The target is the MIB/HERC2 domain of the probable E3 ubiquitin-protein ligase HERC2 from Drosophila melanogaster.

Target sequence: SGPDLAKLMKIGTRIVRGADWKWGDQDGNPPGEGRIISEVGEDGWVRVEWYTGATNSYRMGKEGQYDLQLADSA

Starting nanobody, numbered sequentially along the chain: QLQLVESGGGLVQAGGSMRLSCAASGSIIDSSMGWHRQAPGKQRELVAAIYRDATYYDDSVKGRFTISRDNTKNTVYLQMNSLKVEDTAVYYCARRDFTKSLETYWGQGTQVTVSS

The two are predicted to dock like this:
Amino acid sequence: SGPDLAKLMKIGTRIVRGADWKWGDQDGNPPGEGRIISEVGEDGWVRVEWYTGATNSYRMGKEGQYDLQLADSA
Amino acid sequence: QLQLVESGGGLVQAGGSMRLSCAASGSIIDSSMGWHRQAPGKQRELVAAIYRDATYYDDSVKGRFTISRDNTKNTVYLQMNSLKVEDTAVYYCARRDFTKSLETYWGQGTQVTVSS
């Protein structure tokens, strides 16, 4: 679930776009991986560094929205 | 210590093509590899990146530049077609082992000069 996913997001956690993604191809094409570089804030936002080196903020709880999910560990 | 060595730069006429190479001293299979460029008086900017099957291109180079890699040679390439004077810059190879480190490793750079 979204709230459960947010609890797992620690600095260094590998992530990919999630269910509520609305940020175009900021994560590359096809969608690529990033990593968490901040704690999830009380405001429901978290910082990500993508494989490209670009950084941005994404929702992990803001207004019930979850932009990210854990990268497949298969 | 990991080393990155760029090659392939030089002088080319506008409309021409050039291929840059970046040889790494160690395996790149699990790394994100990229090309950045810096023109005089400007900030270094991301041009292209590749990680596993994902690629990224800056809008200014989409359709003209292609990033690729050869994991058996630990080498990443940038094929540059339809070159413009605006592409003139020092091009830097970058490696990010982002699952293990927050650091970016840079090469020494190779000059690309596009003449009109």
């Amino acid at each position: 679930s979204g709230p459960d996913l947010a609890k797992l997001m620690k600095i260094g956690t590998r992530i990919v776009r999630g269910a509520d993604w609305k940020w175009g191809d900021q994560d590359g094409n096809p969608p690529g991986e990033g990593r968490i570089i901040s704690e999830v804030g009380e405001d429901g936002w978290v910082r990500v560094e993508w494989y490209t080196g670009a950084t941005n903020s994404y929702r992990m709880g803001k207004e019930g929205q979850y932009d990210l999910q854990l990268a497949d560990s298969a | 210590q990991l080393q990155l060595v760029e090659s392939g730069g030089g002088l080319v006429q506008a409309g021409g093509s050039m291929r840059l190479s970046c040889a790494a001293s160690g395996s790149i299979i699990d790394s994100s590899m990229g090309w950045h460029r810096q023109a005089p008086g400007k900030q270094r900017e991301l041009v292209a990146a590749i990680y596993r099957d994902a690629t990224y291109y800056d809008d200014s180079v989409k359709g003209r530049f292609t990033i690729s890699r050869d994991n058996t040679k630990n080498t990443v390439y940038l094929q540059m077609n339809s070159l413009k004077v605006e592409d003139t810059a020092v091009y830097y190879c970058a490696r990010r082992d982002f699952t293990k480190s927050l650091e970016t490793y840079w090469g020494q750079g190779t000059q690309v000069t596009v003449s009109s």

All structures and outcomes here are computed predictions, untested by experiment.

## Trial 1: D97Y

Binder Asp97, in CDR3, only grazes target Arg35. What happens when it becomes tyrosine?

Result: The replacement is predicted to be damaging, and the starting design remains the running best. The variant cannot be placed reliably on the target, so no contacts explain the loss.

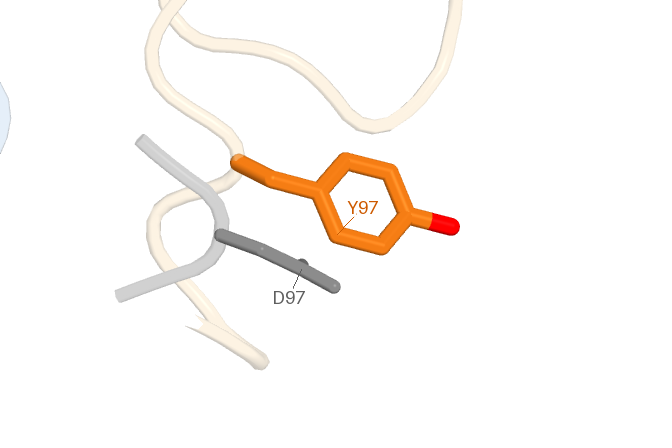
D97Y, with the old side chain gray and the new one orange; target residues, blue in the close-ups, are too distant to appear here. Only one of the repeated predictions is pictured each time, with dashes for its possible hydrogen bonds; the text counts only contacts that most of the models share.

## Trial 2: D53M/A54M/L102Q

In CDR2, Asp53 brushes target Pro30 and Ala54 rests against target Tyr51; in CDR3, Leu102 lies against target Arg35. How do two methionines and a glutamine fare in their places?

Result: The modelled interaction gets weaker, with no dependable binding arrangement. Methionine may crowd position 54, but no single replacement can be blamed.

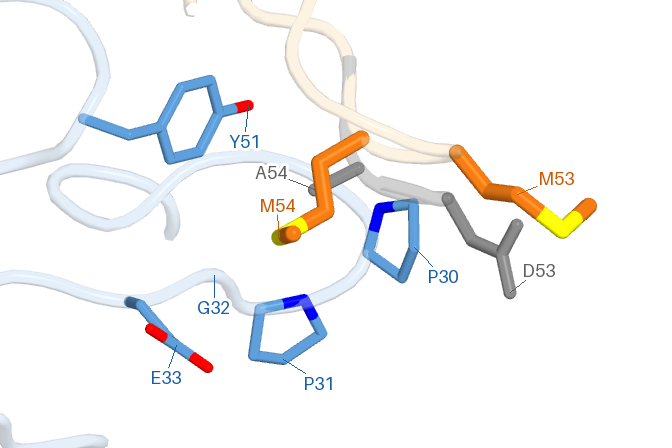
D53M and A54M beside target Pro30, Pro31, Gly32, Glu33 and Tyr51.

## Trial 3: R52G

Arg52 in CDR2 sits near target Arg14, another positive residue. What does removing the binder's side chain do?

Result: The modelled interaction gets slightly stronger, and R52G enters the running best. Gly52 makes no lasting contact, while binder Tyr56 now touches target Gly28. Relief of charge repulsion is a plausible reason for the small gain.

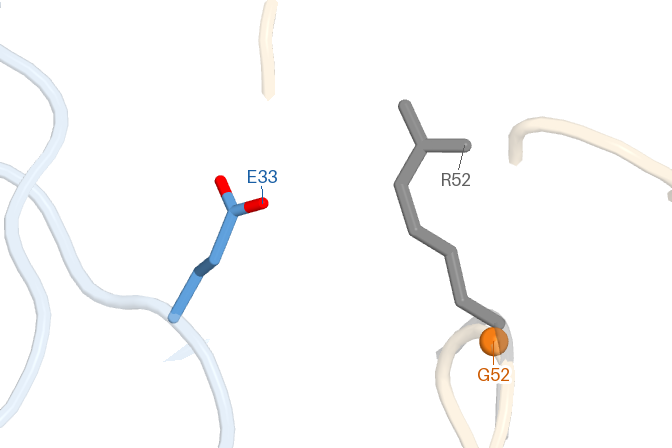
R52G with target Glu33.

## Trial 4: A49M

Ala49 in CDR2 nestles against target Tyr51 and Thr52. What follows from lengthening it to methionine?

Result: This is predicted to be severely damaging, and no convincing complex forms. The space filled by alanine's methyl group is probably too tight for a longer chain.

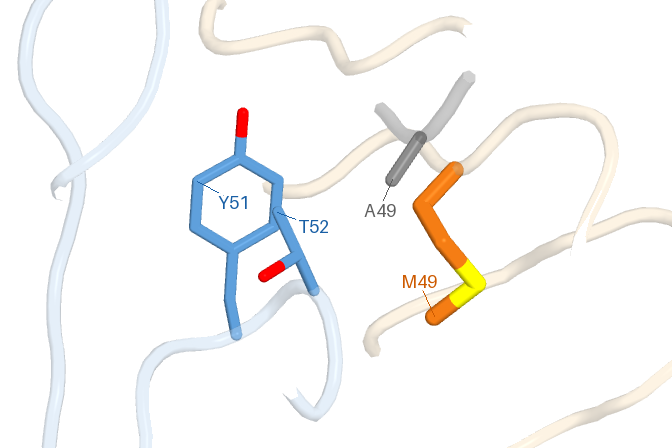
A49M beside target Tyr51 and Thr52.

## Trial 5: Y56R

Tyr56 in CDR2 lies against target Gly28 and Thr52. How does a flexible, positive arginine compare?

Result: It is predicted to be tolerated, with little net change, and is not kept. Arg56 retains both contacts, reaches target Gln26 and hydrogen-bonds to the backbone of target Asp25. Binder Arg96 gains a salt bridge to target Glu49, but leaves target Thr52 and nears the like-charged target Arg35. Gains and losses may cancel.

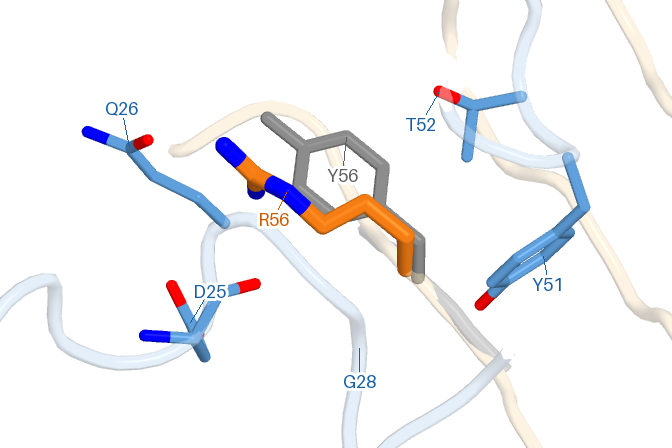
Y56R among target Asp25, Gln26, Gly28, Tyr51 and Thr52.

## Trial 6: F98W

Phe98 in CDR3 covers target Glu33, Gly34, Arg35, Trp50 and Tyr51, and its backbone hydrogen-bonds to that arginine. What does tryptophan's larger ring do?

Result: The modelled interaction is essentially unchanged, so phenylalanine stays. Trp98 keeps these contacts except target Trp50, while binder Ala49 loses target Tyr51 and binder Leu102 loses target Arg35. The extra bulk seems to add nothing useful.

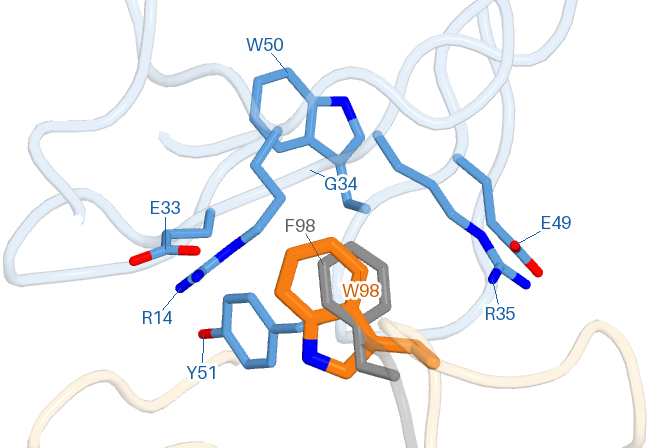
F98W with nearby target residues, including Glu33, Gly34, Arg35, Trp50 and Tyr51.

## Trial 7: A54S/K100T/E103K

Binder Ala54 touches target Tyr51, whereas Lys100 and Glu103 in CDR3 have no persistent target partners. What happens when they become serine, threonine and lysine, respectively?

Result: The combination is predicted to be highly advantageous, and all three join the running best. Ser54 still rests on target Tyr51, now hydrogen-bonding to it through both side chain and backbone, and also bonds to the backbone of target Pro30. A small hydroxyl-bearing residue appears to suit this spot. Thr100 and Lys103 make no steady target contact, but their contribution cannot be separated from serine's.

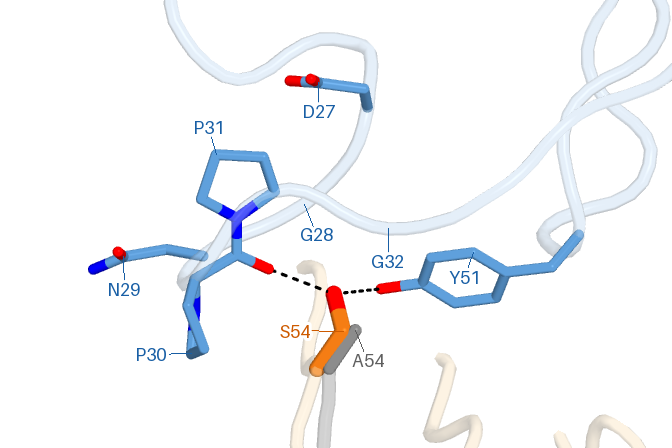
A54S beside the target loop from Asp27 to Gly32 and target Tyr51.

## Trial 8: A49I

Binder Ala49 still contacts target Tyr51 and Thr52. How does a branched, hydrophobic isoleucine fare there?

Result: The modelled interaction gets much weaker, and the binder's placement becomes uncertain. As with methionine, crowding is the likely cause.

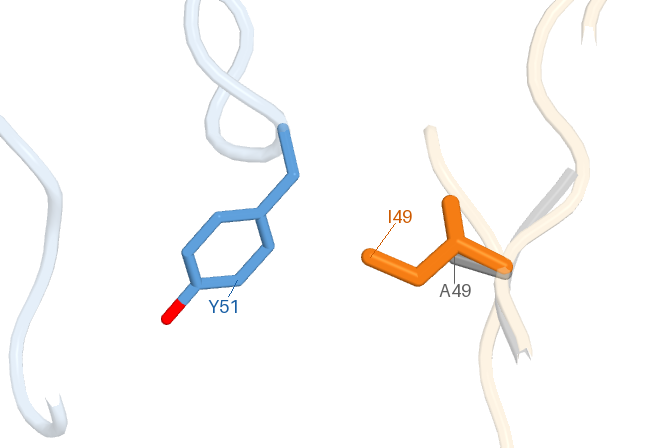
A49I near target Tyr51, with the previous binder superimposed on the new pose.

## Trial 9: S54R

Binder Ser54 hydrogen-bonds to target Tyr51 and the backbone of target Pro30. What does arginine do in its place?

Result: Arginine is predicted to be very damaging, leaving no trustworthy pose. Its long side chain probably cannot reproduce serine's short-range bonds in the available space.

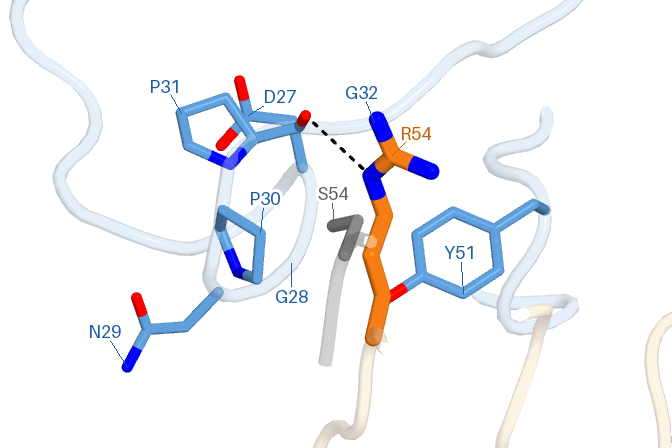
S54R with target Asp27 through Gly32 and Tyr51.

## Trial 10: R96F

Arg96 in CDR3 leans on target Thr52 and Gly53 and hydrogen-bonds to the threonine's backbone. What if it becomes phenylalanine?

Result: A much weaker modelled interaction follows, without a well-defined complex. A rigid, nonpolar ring cannot donate that hydrogen bond and may fit poorly where a flexible, charged chain lies.

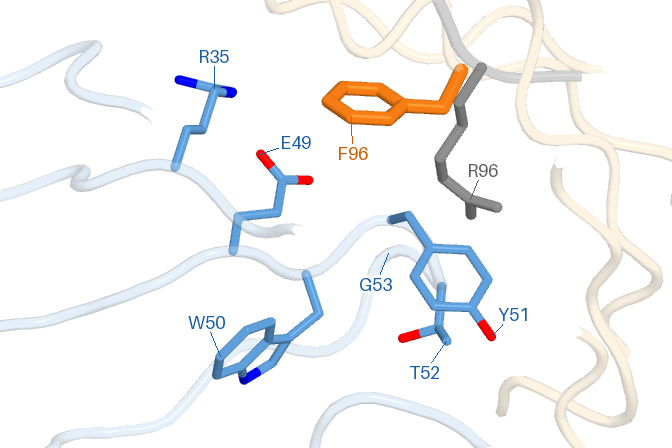
R96F near target Arg35 and Glu49 through Gly53.

## Trial 11: S54W

Binder Ser54 links target Tyr51 and the Pro30 backbone through hydrogen bonds. How does tryptophan's broad aromatic surface compare?

Result: The replacement is predicted to be strongly damaging. Trp54 lies against target Pro31, Gly32 and Tyr51 but makes none of serine's hydrogen bonds. Despite some new contacts elsewhere, binder Ser32 and Ala49 both lose their packing against target Tyr51, suggesting that the large ring displaces its neighbours.

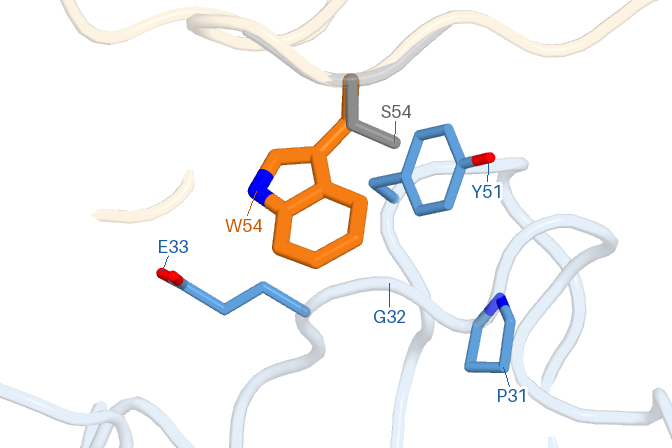
S54W with target Pro31, Gly32, Glu33 and Tyr51, the previous binder overlaid on the new pose.

## Trial 12: D53T/T55I/S101T

In CDR2, Asp53 skims target Asn29 and Pro30, and Thr55 hydrogen-bonds to the backbone of target Asn29 through both backbone and side chain. In CDR3, the Ser101 backbone bonds to target Arg35. What comes of threonines at 53 and 101 with isoleucine at 55?

Result: Together they make the modelled interaction far weaker, and no reliable arrangement emerges. Losing the Thr55 hydroxyl could matter, but this trial does not isolate it.

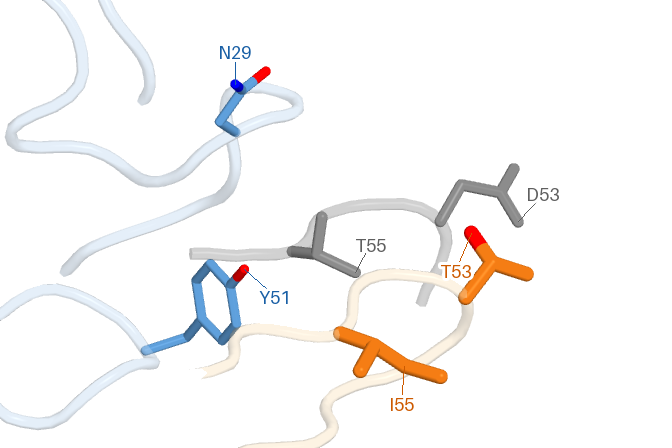
D53T and T55I with target Asn29 and Tyr51.

## Trial 13: F98W

With A54S/K100T/E103K now present, binder Phe98 contacts target Glu33, Gly34, Arg35 and Tyr51. How does tryptophan fare in this setting?

Result: This time it is predicted to be damaging. Trp98 adds target Trp50, but binder Tyr51 loses target Glu33, binder Thr99 loses target Arg14, and a backbone bond to target Arg35 shifts from binder Ser101 to Thr99. In both settings the larger ring seems to disturb neighbouring contacts, at a cost that depends on the surrounding sequence.

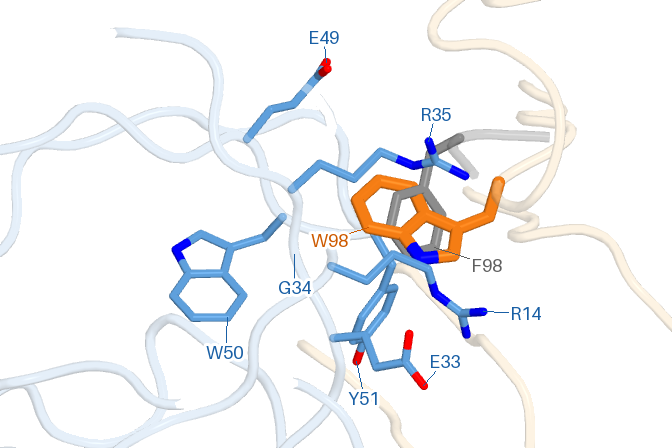
F98W among target Arg14, Glu33 through Arg35, and Glu49 through Tyr51.

## Trial 14: Y56K

Binder Tyr56 rests against target Gly28 and Thr52. What changes with lysine there?

Result: The modelled interaction gets stronger, and Y56K is carried forward. Lys56 keeps both contacts, adds target Gln26 and forms a salt bridge with target Asp25, although binder framework Leu46 loses target Thr52. Arginine, tried in an earlier background, bonds to the aspartate's backbone without net benefit, so the salt bridge probably matters more than positive charge alone.

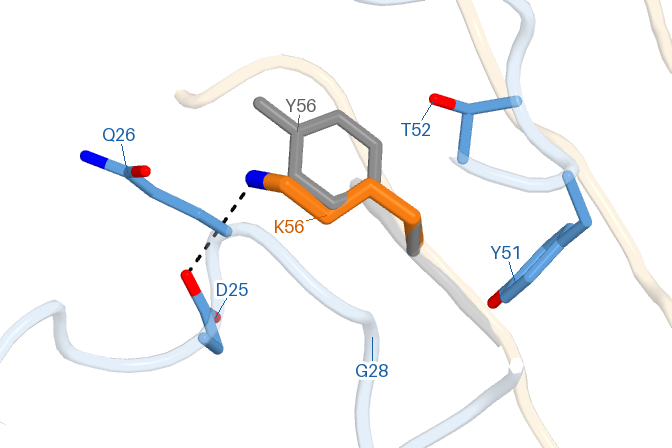
Y56K among target Asp25, Gln26, Gly28, Tyr51 and Thr52.

## Trial 15: A49T

Binder Ala49 sits against target Tyr51 and Thr52. What about threonine, which is polar and only modestly larger?

Result: Even this is predicted to be severely damaging, with no credible pose. Three different larger residues fare badly here, pointing to size as the constraint.

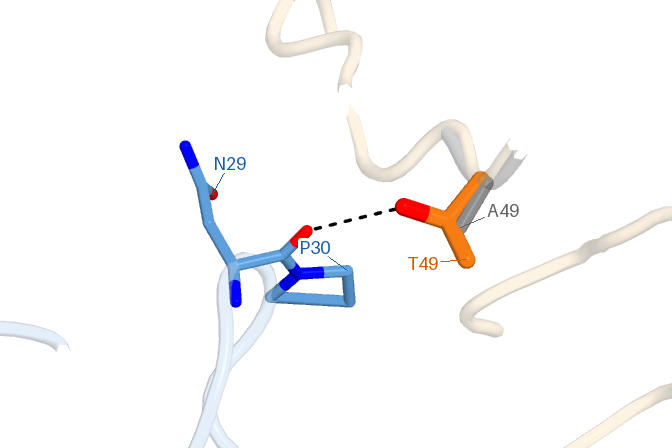
A49T with target Asn29 and Pro30, the previous binder superimposed on the new pose.

## Trial 16: T99D

Thr99 in CDR3 touches target Arg14. What does a negatively charged aspartate do there?

Result: Aspartate is predicted to be tolerated, with no clear gain, and the running best keeps threonine. Asp99 retains the contact and adds a salt bridge, while binder Tyr51 also hydrogen-bonds to target Arg14. The cost of stripping water from the charges may offset their attraction.

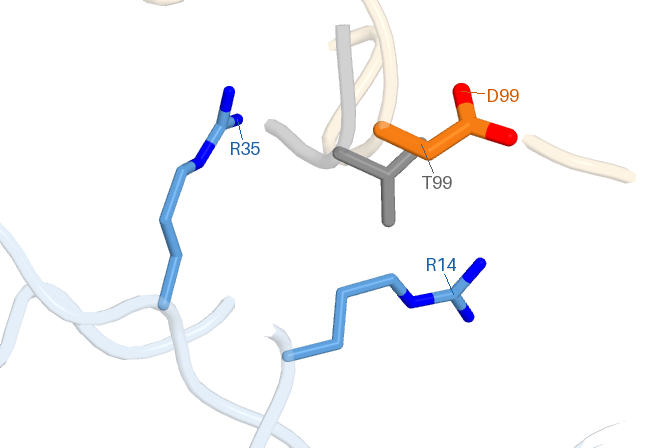
T99D with target Arg14 and Arg35.

## Trial 17: L102N

Binder Leu102 lies along target Arg35. How does polar asparagine compare?

Result: The modelled interaction gets weaker despite new hydrogen bonds elsewhere. Asn102 hardly reaches target Arg35. Arginine has a hydrocarbon stem as well as a charged tip, and leucine probably covers that stem better.

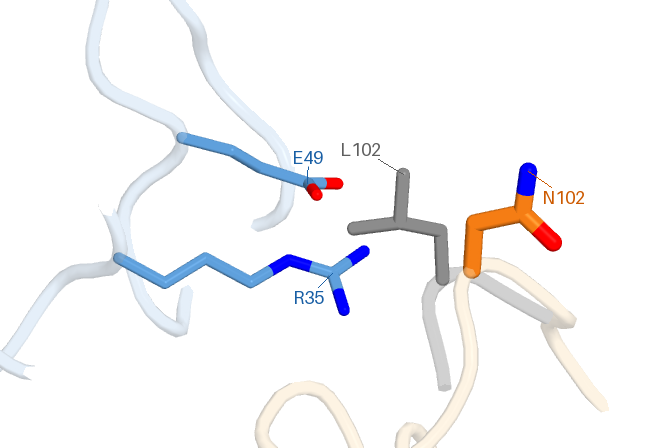
L102N near target Arg35 and Glu49.

## Trial 18: Y51L

The binder's own Tyr51, in CDR2, presses against target Glu33 and target Tyr51. What happens when it becomes leucine?

Result: Leucine is predicted to be highly damaging, and the complex can no longer be modelled with confidence. The flat ring, its hydroxyl or both may be needed.

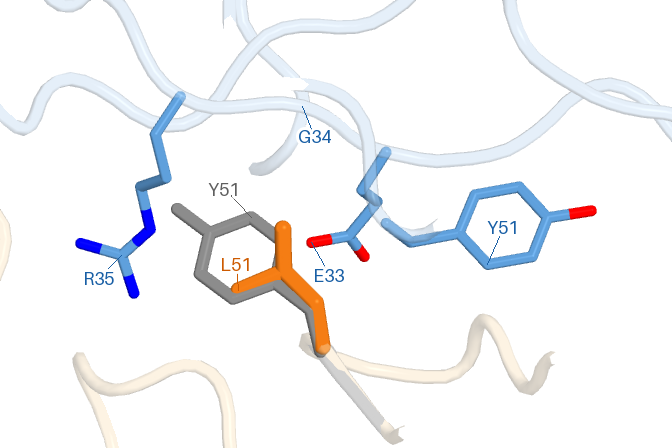
Binder Y51L with target Glu33, Gly34, Arg35 and Tyr51, the previous binder overlaid on the new pose.

## Trial 19: R96K

In the running best, binder Arg96 touches target Gly53. What is the effect of lysine, which preserves the charge?

Result: The modelled interaction gets slightly weaker, so arginine stays. Lys96 trades that contact for a salt bridge with target Glu49, and binder Thr99 loses target Arg14. Lysine costs far less than phenylalanine, suggesting that a flexible, positive chain matters most, with arginine fitting a little better.

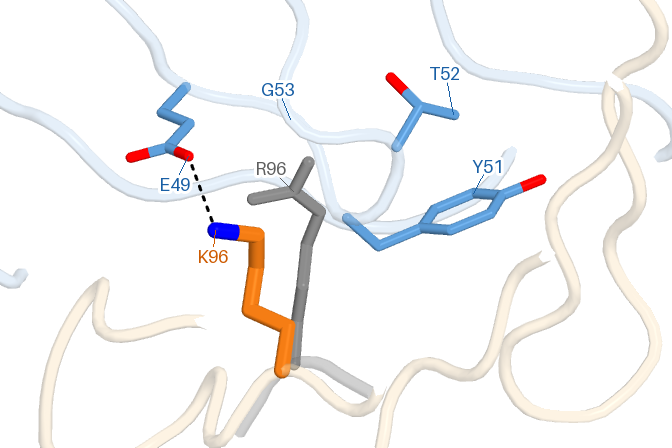
R96K with target Glu49, Tyr51, Thr52 and Gly53.

## What the target wants

The best design overall carries R52G/A54S/Y56K/K100T/E103K. Its modelled interaction is much stronger than the starting design's, and its interface is predicted with confidence.

Final sequence: QLQLVESGGGLVQAGGSMRLSCAASGSIIDSSMGWHRQAPGKQRELVAAIYGDSTKYDDSVKGRFTISRDNTKNTVYLQMNSLKVEDTAVYYCARRDFTTSLKTYWGQGTQVTVSS

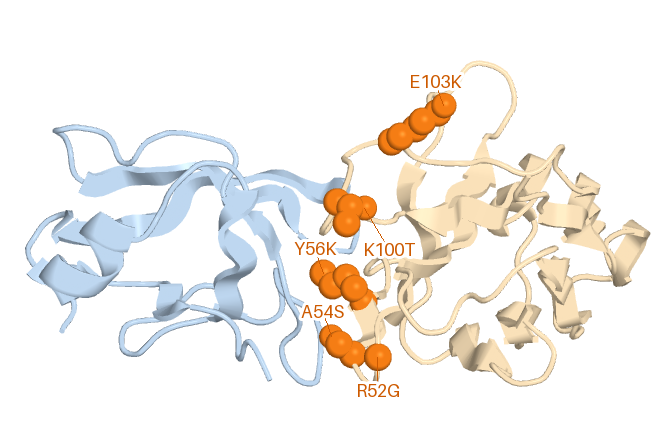
The final complex, with the target pale blue, the binder pale orange and side chains that differ from the start as orange spheres.

The predictions favor a close fit around target Tyr51, built from binder Ser32, a tiny Ala49, an aromatic Tyr51 and a small, hydrogen-bonding Ser54. Along the neighbouring target loop, they favor lysine at binder position 56, which joins framework Lys62 in pairing with target Asp25, while binder Thr55 holds the backbone of target Asn29. Binder Ser32 and Lys62 are never varied, and Thr55 only in combination, so their preferences are less certain.

In CDR3, the predictions favor arginine at 96, aspartate at 97, and hydrophobic Phe98 and Leu102 against target Arg35; position 99 accepts threonine or aspartate. They argue against enlarging binder position 49, putting bulk at 54, or using leucine at 51 or phenylalanine at 96, and more mildly against tryptophan at 98 or arginine at 52, near target Arg14. A new salt bridge alone does not ensure a predicted gain.